Designing an antibody Fv against an addiction module antitoxin

The target, an addiction module antitoxin: MTSIYWTPEATQDRDDIYNWIDADNPSAAADLDELIEQKAAALAPHPALGRPGRVAGTRELVVHRNYVLVYDVAGDAVRILRVLHARRQWPAITATRDPPERSDD

The starting Fv, with heavy (HC) and light (LC) chains each numbered sequentially: VH: QVQLKESGPGLVAPSQSLSITCTVSGLSISTYFFNWVRQPPGKGLEWLGMILPGGSTNYNSTLKSRLSISKDNSKSQIFLKMNSLQTIDDARYYCVRDGTSATDFAYWGQGTLVTVSA VL: QAVVTQESALTTSPGETVTLTCRSSTGAITEDNRVNWVQEKPDHLFTGLIGAKNNRIPGVPARFSGSLIGDKAALTITGAQTEDEAIYFCALYDKGQSVFGGGTKLTVL

Folding the sequences together gives this model.
């Protein structure tokens, strides 16, 4: 039985998204949070539902046109690593460069 | 099966601090929103604050300077601390978990009675 | 901060349909608001009934429904039962704050 584990970073991402949207649109903040939880729960029966992620060993599941879950599969667990806005730089890039276009390594 | 149980001191001297623990059994608390709500004797409900899954908090703006909410996921516990109690703070204090929506008041503990007296 | 107003008391009879209302001092309650309904029974037994978007909390009898009527939120009990005699609170959420109404005591005779 596959379990869902939320890392501290992922739960903080979830809080940040909620609080950012809630300041101007409480209904939208709640709706998105419900969708995030729903999509993460869908990974328990279907760990391969997302696409291979931008970081080796991770996968990404689109939650909303502007938001993705970053996760991996570790034994009997799906670990939710981050919840990111689609345009957000991740992993972080040094301050000596413009924000990345789509760069591959 | 899932239960919320508040545990507090019962009696608090004026000007002292209140600490209440909500212990949750039957599930992990890490991804839920929790609220603290109180009911003074014979009166209605007053929302105190909430804690989000990642530990962020929002407090009743009129009480914010006296409140602190935190949690320990590994112990399945949510904590309320309130400073500078006076008799106006006499109430039954409740821990409340969300439902489908982040701000739902879906599942309530039994509450713990707190009386402020010398 | 908003003041949330409810009827102080209502009386109904078994089998009747009764509607409780919830009004905000800051304006009309709309689809963009989040409103909850909570029941208090003796002794201090609180149960969530209706959550955001008028979703019924799991396990709550189908006779309880939430809606918007004009500029107010409403809780309707279709076919009230004697065990529905209780105090009903609404709560309004806005920008990180929740505010409870004063509660409506429903008597079922």
């Amino acid at each position: 039985m596959t379990s869902i584990y939320w890392t501290p970073e992922a739960t903080q991402d979830r809080d940040d998204i909620y609080n950012w949207i809630d300041a101007d649109n409480p209904s939208a903040a709640a709706d998105l949070d419900e969708l995030i939880e729903q999509k993460a729960a869908a990974l328990a029966p279907h760990p391969a539902l997302g696409r291979p992620g931008r970081v080796a060993g991770t996968r990404e599941l689109v939650v909303h046109r502007n938001y993705v879950l970053v996760y991996d599969v570790a034994g009997d667990a799906v670990r939710i690593l981050r919840v990111l806005h689609a345009r957000r730089q991740w992993p972080a890039i040094t301050a000596t460069r413009d924000p990345p276009e789509r760069s591959d390594d | 099966q899932v239960q919320l149980k508040e545990s507090g001191p019962g009696l608090v001297a004026p000007s002292q601090s209140l600490s209440i623990t909500c212990t949750v059994s039957g599930l992990s608390i890490s991804t839920y929103f929790f609220n603290w709500v109180r009911q003074p004797p014979g009166k209605g409900l007053e929302w105190l604050g909430m804690i989000l899954p990642g530990g962020s908090t929002n407090y009743n703006s009129t009480l914010k300077s006296r409140l602190s909410i935190s949690k320990d996921n590994s112990k399945s516990q949510i904590f309320l601390k309130m400073n500078s109690l006076q008799t106006i703070d006499d109430a039954r204090y409740y821990c409340v978990r969300d439902g489908t929506s982040a701000t739902d008041f879906a599942y309530w503990g039994q509450g713990t009675l707190v009386t402020v007296s010398a | 901060q908003a003041v949330v107003t409810q009827e102080s008391a209502l009386t109904t009879s078994p089998g009747e349909t009764v509607t409780l209302t919830c009004r905000s001092s800051t304006g009309a309650i709309t689809e963009d608001n989040r409103v909850n309904w909570v029941q208090e029974k003796p002794d201090h037994l609180f149960t969530g009934l209706i959550g955001a978007k008028n979703n019924r909390i799991p396990g709550v009898p189908a006779r309880f429904s939430g809606s918007l009527i004009g500029d107010k939120a409403a809780l309707t009990i279709t076919g009230a039962q004697t065990e529905d005699e209780a105090i009903y609170f609404c709560a309004l959420y806005d920008k990180g704050q929740s505010v409870f109404g004063g509660g409506t005591k429903l008597t079922v005779l």

Every structure and outcome here is computed, and none comes from a binding experiment.

What does HC P53R, in CDR-H2, do to the starting design?

Prediction: The mutant binds worse. HC Pro53 only grazes the target's Thr11, Arg14 and Asp15. Arginine gains a salt bridge to target Asp33 and a backbone hydrogen bond to Asp15, but presses its positive charge against Arg14, and HC Thr31 leaves target Trp6. Repulsion, or the loss of proline's rigidity, may outweigh the gains. The swap is dropped.

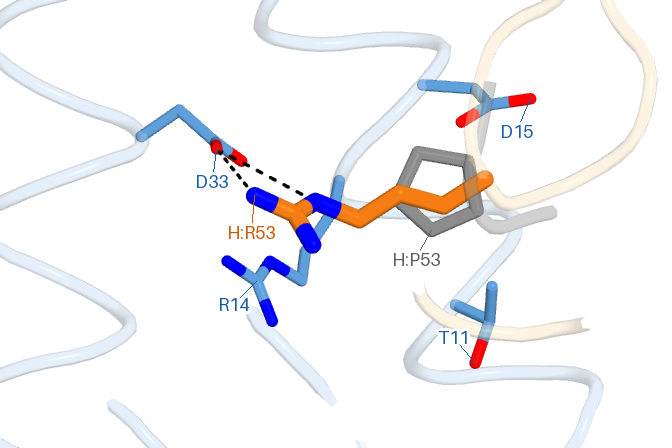
HC P53R beside target Thr11, Arg14, Asp15 and Asp33, with the old side chain gray, the new one orange and target residues blue. The close-ups each come from a single predicted structure, whose polar contacts are dashed; the text goes by what most predictions agree on, which may be fewer bonds.

How does LC Y93K, in CDR-L3, compare with the starting design?

Prediction: Binding stays about the same. LC Tyr93 hydrogen-bonds to the target's Tyr18 and Asp22 and rests against Asp22 and Pro26. Lysine keeps the Pro26 contact and forms a salt bridge with Asp22, but the Tyr18 bond goes, as does LC Gly96's backbone bond to Asp22. It looks like an even trade, and tyrosine stays.

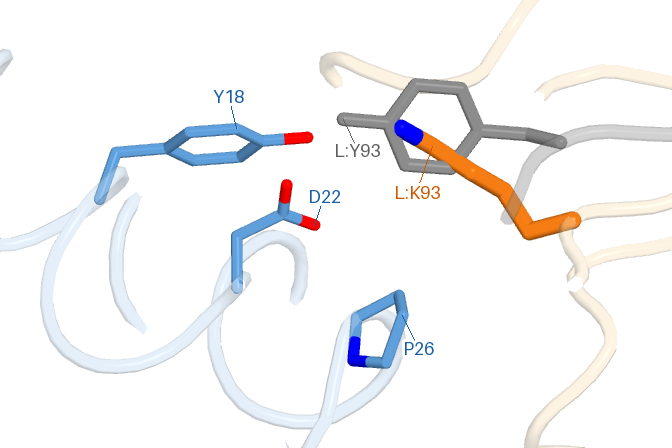
LC Y93K with target Tyr18, Asp22 and Pro26.

What happens when HC N58T, HC T103I and LC Y93M come together?

Prediction: This mutant binds far worse, with no reliable model of the complex. Beforehand, HC Asn58 in CDR-H2 and HC Thr103 in CDR-H3 merely brush the target's Asn19 and Tyr18, respectively. Methionine cannot reproduce the hydrogen bonds of LC Tyr93's hydroxyl, which may matter, but the swaps cannot be judged separately. None is kept.

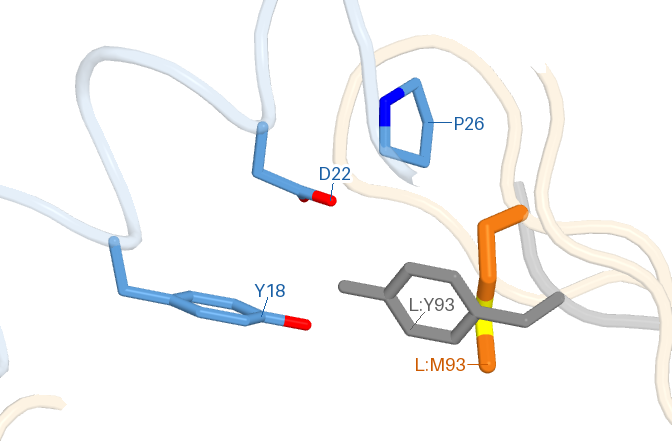
LC Y93M with target Tyr18, Asp22 and Pro26.

What is the effect of LC R34L, in CDR-L1?

Prediction: The Fv binds better. LC Arg34 has a salt bridge to the target's Asp22, hydrogen bonds to Tyr18 and the Pro26 backbone, and packing against Pro26 and Ala30. Leucine gives up the polar bonds and settles against Pro26 and Ser27, while LC Lys53 gains a hydrogen bond to target Ser27 and LC Lys95 meets target Ala23. A compact nonpolar side chain probably suits this helical patch because it is cheaper to remove from water than arginine. This mutant becomes the current lead.

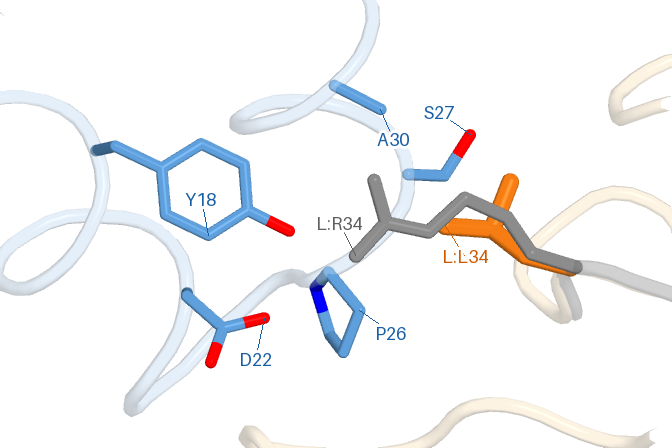
LC R34L with target Tyr18, Asp22, Pro26, Ser27 and Ala30.

How does the current lead respond to HC S56G, HC T103I and LC Y93W?

Prediction: The combination binds worse. In CDR-H2, glycine keeps HC Ser56's backbone bond to the target's Asp15 but loses its side-chain bond and packing there. HC Ile103 skims target Tyr18 just as threonine does. LC Trp93 holds target Asp22 and Pro26 without bonding to Tyr18, and HC Leu52 also leaves Tyr18. A looser hold on this helix could explain the decline, though no swap is isolated. All are discarded.

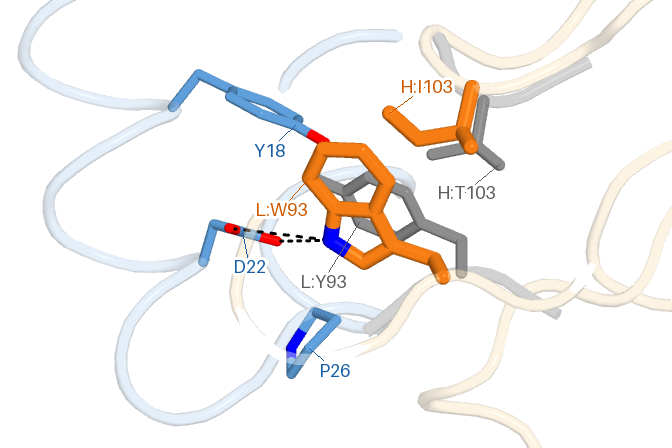
LC Y93W and HC T103I with target Tyr18, Asp22 and Pro26.

What comes of HC A102P, in CDR-H3?

Prediction: There is little change in binding. HC Ala102 lies against the target's Tyr18, and proline extends that contact to Ala30 and Asp33. The ring seems to fit, but touching more residues brings no clear benefit. The current lead keeps alanine.

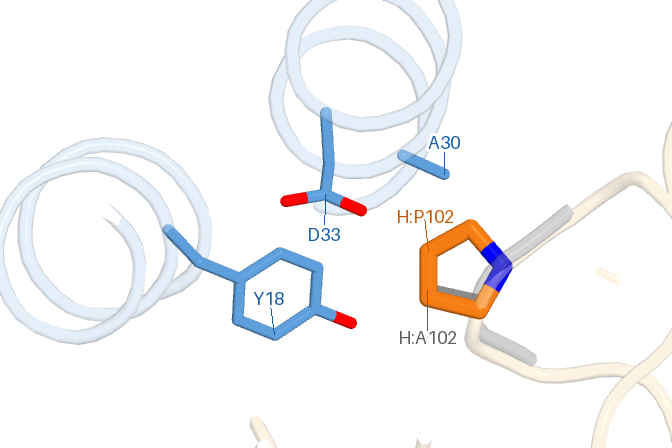
HC A102P with target Tyr18, Ala30 and Asp33.

How does HC P53T fare?

Prediction: Threonine makes the Fv bind worse. Where proline makes only glancing contact, it packs against the target's Thr11 and Arg14 and adds a backbone bond to Asp15, while HC Ala102 loses target Tyr18. Threonine is uncharged, so repulsion cannot explain both results at this position. More likely, proline holds CDR-H2 in a useful shape. It stays.

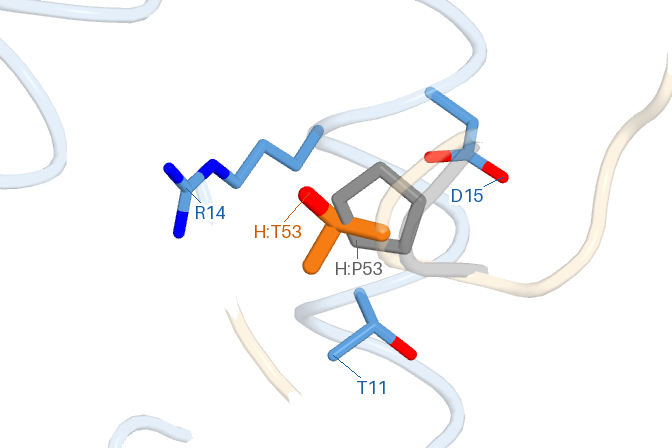
HC P53T with target Thr11, Arg14 and Asp15.

What follows from HC G54Y, HC G55A and LC D94E?

Prediction: Binding is far worse, and the Fv has no dependable placement on the target. In the current lead, both CDR-H2 glycines hydrogen-bond to target Asp15 through their backbones, while LC Asp94 in CDR-L3 hardly reaches target Pro26. Glycine allows tight turns and close approach, so added side chains may disrupt the loop, although the cause is not isolated. The set is dropped.

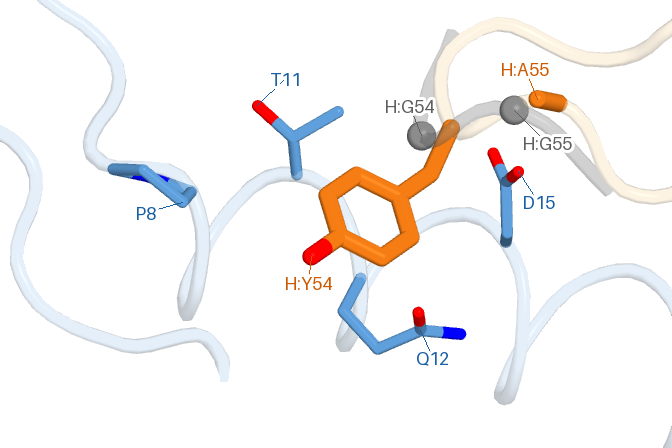
HC G54Y and HC G55A with target Pro8, Thr11, Gln12 and Asp15.

What do HC F33W, HC D98S and LC L34R do together?

Prediction: The mutant binds far worse than the current lead. HC Phe33 in CDR-H1 lies against the target's Tyr18 and Asp33, whereas tryptophan keeps only Tyr18. HC position 98 in CDR-H3 has no lasting target contact with either residue. The restored LC Arg34 trades leucine's packing on target Pro26 and Ser27 for Ala30, without recovering its original polar bonds. Undoing a helpful swap probably contributes, but the shares are unclear. Nothing carries forward.

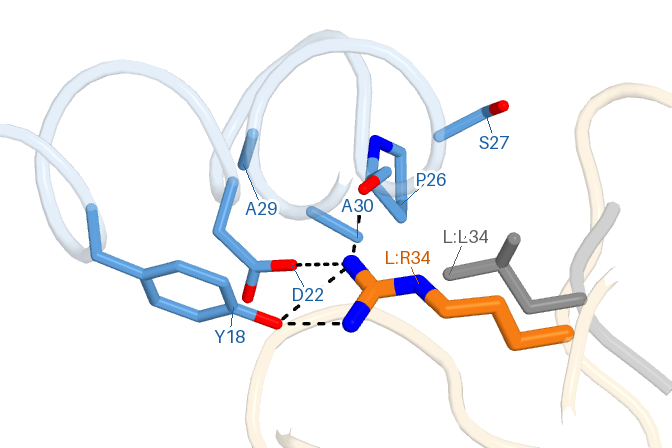
LC L34R with target Tyr18, Asp22, Pro26, Ser27 and Ala30.

What about HC T31S, HC G54A and LC L34G?

Prediction: Far worse binding results, with no trustworthy arrangement of the complex. Serine removes a methyl group from HC Thr31 in CDR-H1, which meets Trp6 on a target strand. Alanine adds one where the HC backbone bonds to target Asp15, and glycine removes the LC side chain covering target Pro26 and Ser27. Any of these could contribute, and the current lead stands.

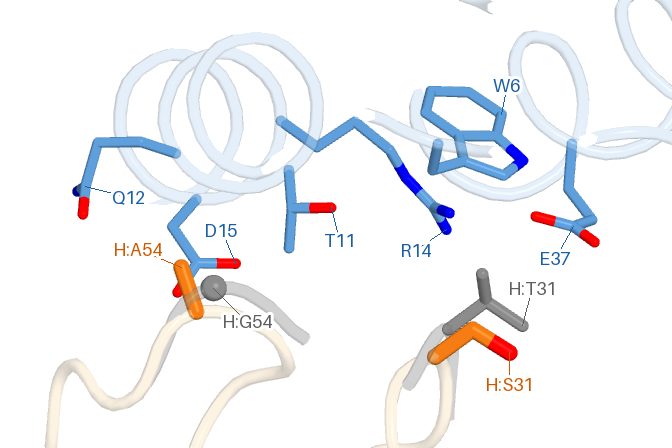
HC G54A and HC T31S with target Trp6, Thr11, Gln12, Arg14, Asp15 and Glu37.

How do HC L52Y, LC Y93R and LC G96R perform as a set?

Prediction: Together they bind worse. In CDR-H2, tyrosine keeps HC Leu52's packing on the target's Asp15 and Tyr18 and adds a hydrogen bond to Asn19. LC Arg93 forms a salt bridge with target Asp22 but loses the Tyr18 bond. LC Arg96 replaces glycine's backbone bond to target Asp22 with bonds to Asn19 and packing on Asn19, Asp22 and Ala23. These plentiful contacts do not explain the decline, though crowding is possible. The swaps are set aside.

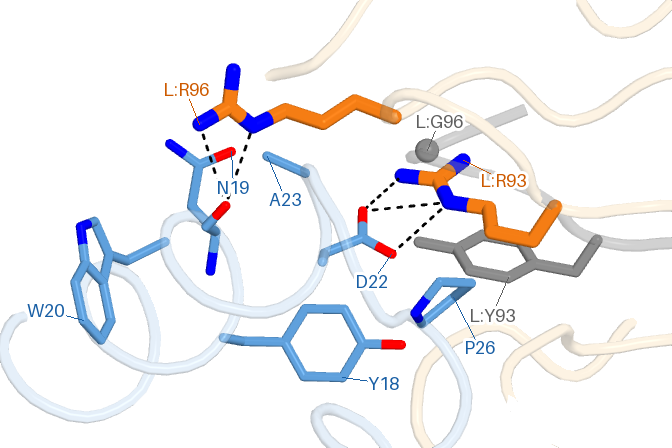
LC G96R and LC Y93R with target Tyr18, Asn19, Trp20, Asp22, Ala23 and Pro26.

What is the result of HC P53R, LC D32E and LC Y93F?

Prediction: This set binds far worse and yields no convincing bound structure. HC P53R is already unfavorable alone in the starting design. Phenylalanine lacks the hydroxyl that LC Tyr93 offers to the target's Tyr18 and Asp22, and glutamate lengthens LC Asp32, a CDR-L1 residue just grazing target Ser27. Their separate effects are unknown, and none is retained.

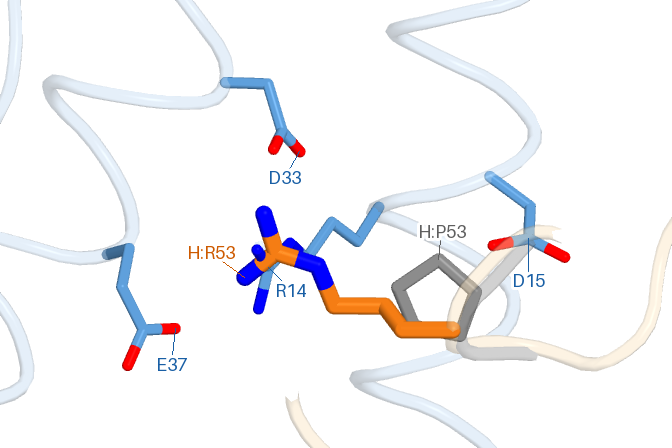
HC P53R, laid onto the earlier design's pose, with target Arg14, Asp15, Asp33 and Glu37.

What does HC F33W do by itself?

Prediction: Even alone, it makes the Fv bind far worse. Tryptophan keeps phenylalanine's contact with the target's Tyr18 but loses Asp33, and the Fv shifts on the target. HC Leu52 and HC Ala102 both come away from Tyr18. The larger ring apparently disturbs a snug cluster, which could also account for much of the earlier loss involving this swap. Phenylalanine stays.

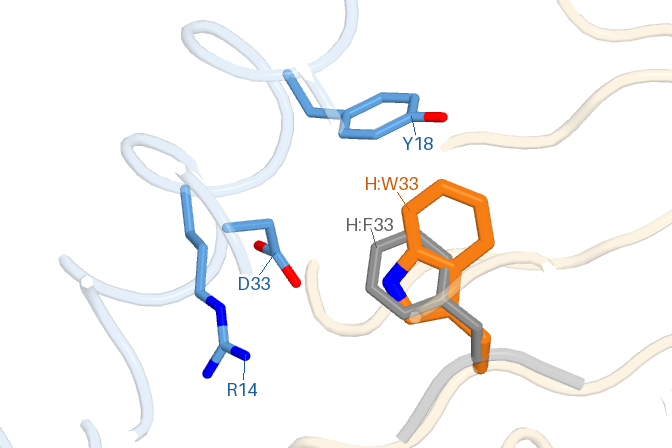
HC F33W with target Arg14, Tyr18 and Asp33.

How does HC N58K affect the current lead?

Prediction: With lysine, the Fv binds better. HC Asn58 scarcely meets the target's Asn19, whereas lysine hydrogen-bonds to it and reaches Asp22 for a salt bridge. LC Tyr93 loses its bond to target Tyr18, and LC Gly96 its bond to Asp22. A long, positive side chain facing this acidic helix seems to be worth those losses. The mutant becomes the current lead.

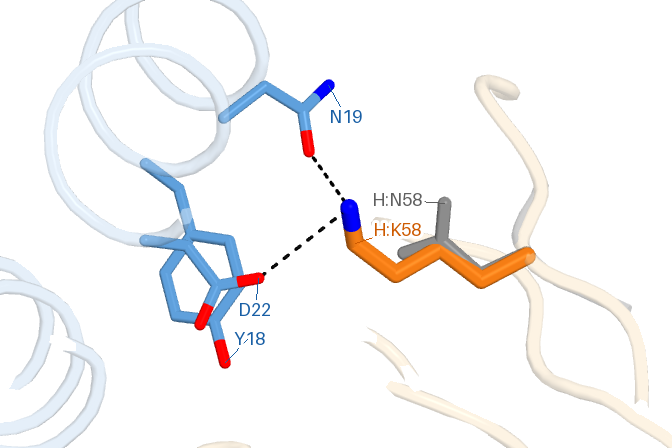
HC N58K with target Tyr18, Asn19 and Asp22.

What happens with HC S30T, HC S56K and HC D98S?

Prediction: This combination binds better. HC Lys56 gives up serine's side-chain bonds to the target's Asp15 and Asn19, keeps the backbone bond and packing at Asp15, and gains a salt bridge to Asp16. HC Thr30 in CDR-H1 brushes target Trp6 as well as the Thr11 that serine grazes. HC D98S removes a negative charge without making steady target contact. Better charge matching is a plausible reason, but no swap can take sole credit. All three are kept.

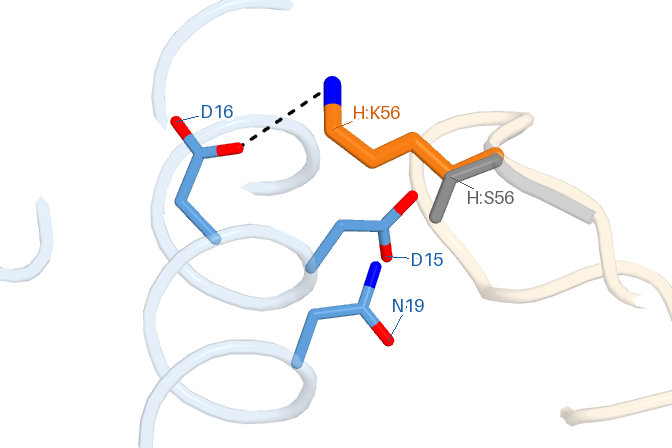
HC S56K with target Asp15, Asp16 and Asn19.

The best design overall carries LC R34L with HC S30T, S56K, N58K and D98S. It is predicted to bind far better than the starting Fv, with a confidently modelled interface.

Its sequence: VH: QVQLKESGPGLVAPSQSLSITCTVSGLSITTYFFNWVRQPPGKGLEWLGMILPGGKTKYNSTLKSRLSISKDNSKSQIFLKMNSLQTIDDARYYCVRSGTSATDFAYWGQGTLVTVSA VL: QAVVTQESALTTSPGETVTLTCRSSTGAITEDNLVNWVQEKPDHLFTGLIGAKNNRIPGVPARFSGSLIGDKAALTITGAQTEDEAIYFCALYDKGQSVFGGGTKLTVL

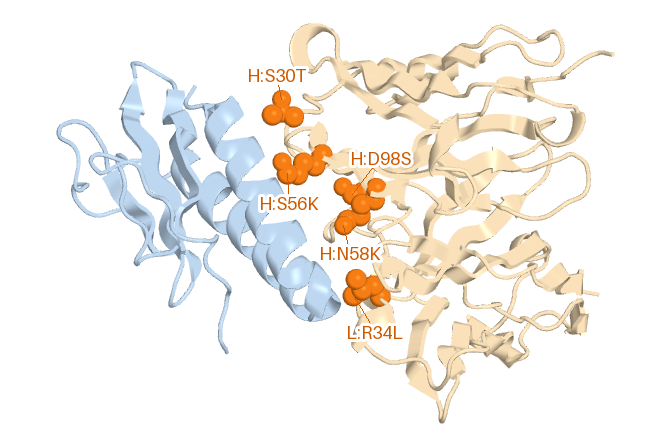
The whole final complex, with the target pale blue, the binder pale orange and side chains that differ from the start as orange spheres.

For this target, the predictions favor positive side chains that reach its helical aspartates: HC Lys58 at Asp22 and, with less direct evidence, HC Lys56 at Asp16. LC Lys53, never varied, pairs with target Asp31. They also favor modest nonpolar side chains, with HC Phe33, Leu52 and Ala102 around target Tyr18, and LC Leu34 over target Pro26, Ser27 and Ala30. LC position 93 suits a residue that can both bond to target Asp22 and cover Pro26, as tyrosine and lysine do.

In CDR-H2, the models favor keeping HC Pro53 and, more tentatively, Gly54 and Gly55, whose backbones hold target Asp15. They argue against tryptophan at HC 33, arginine at LC 34, and arginine or threonine at HC 53. Extra contacts and positive charges are not enough in themselves: they appear to help only where they preserve the loop shapes and the packing around the target's Tyr18.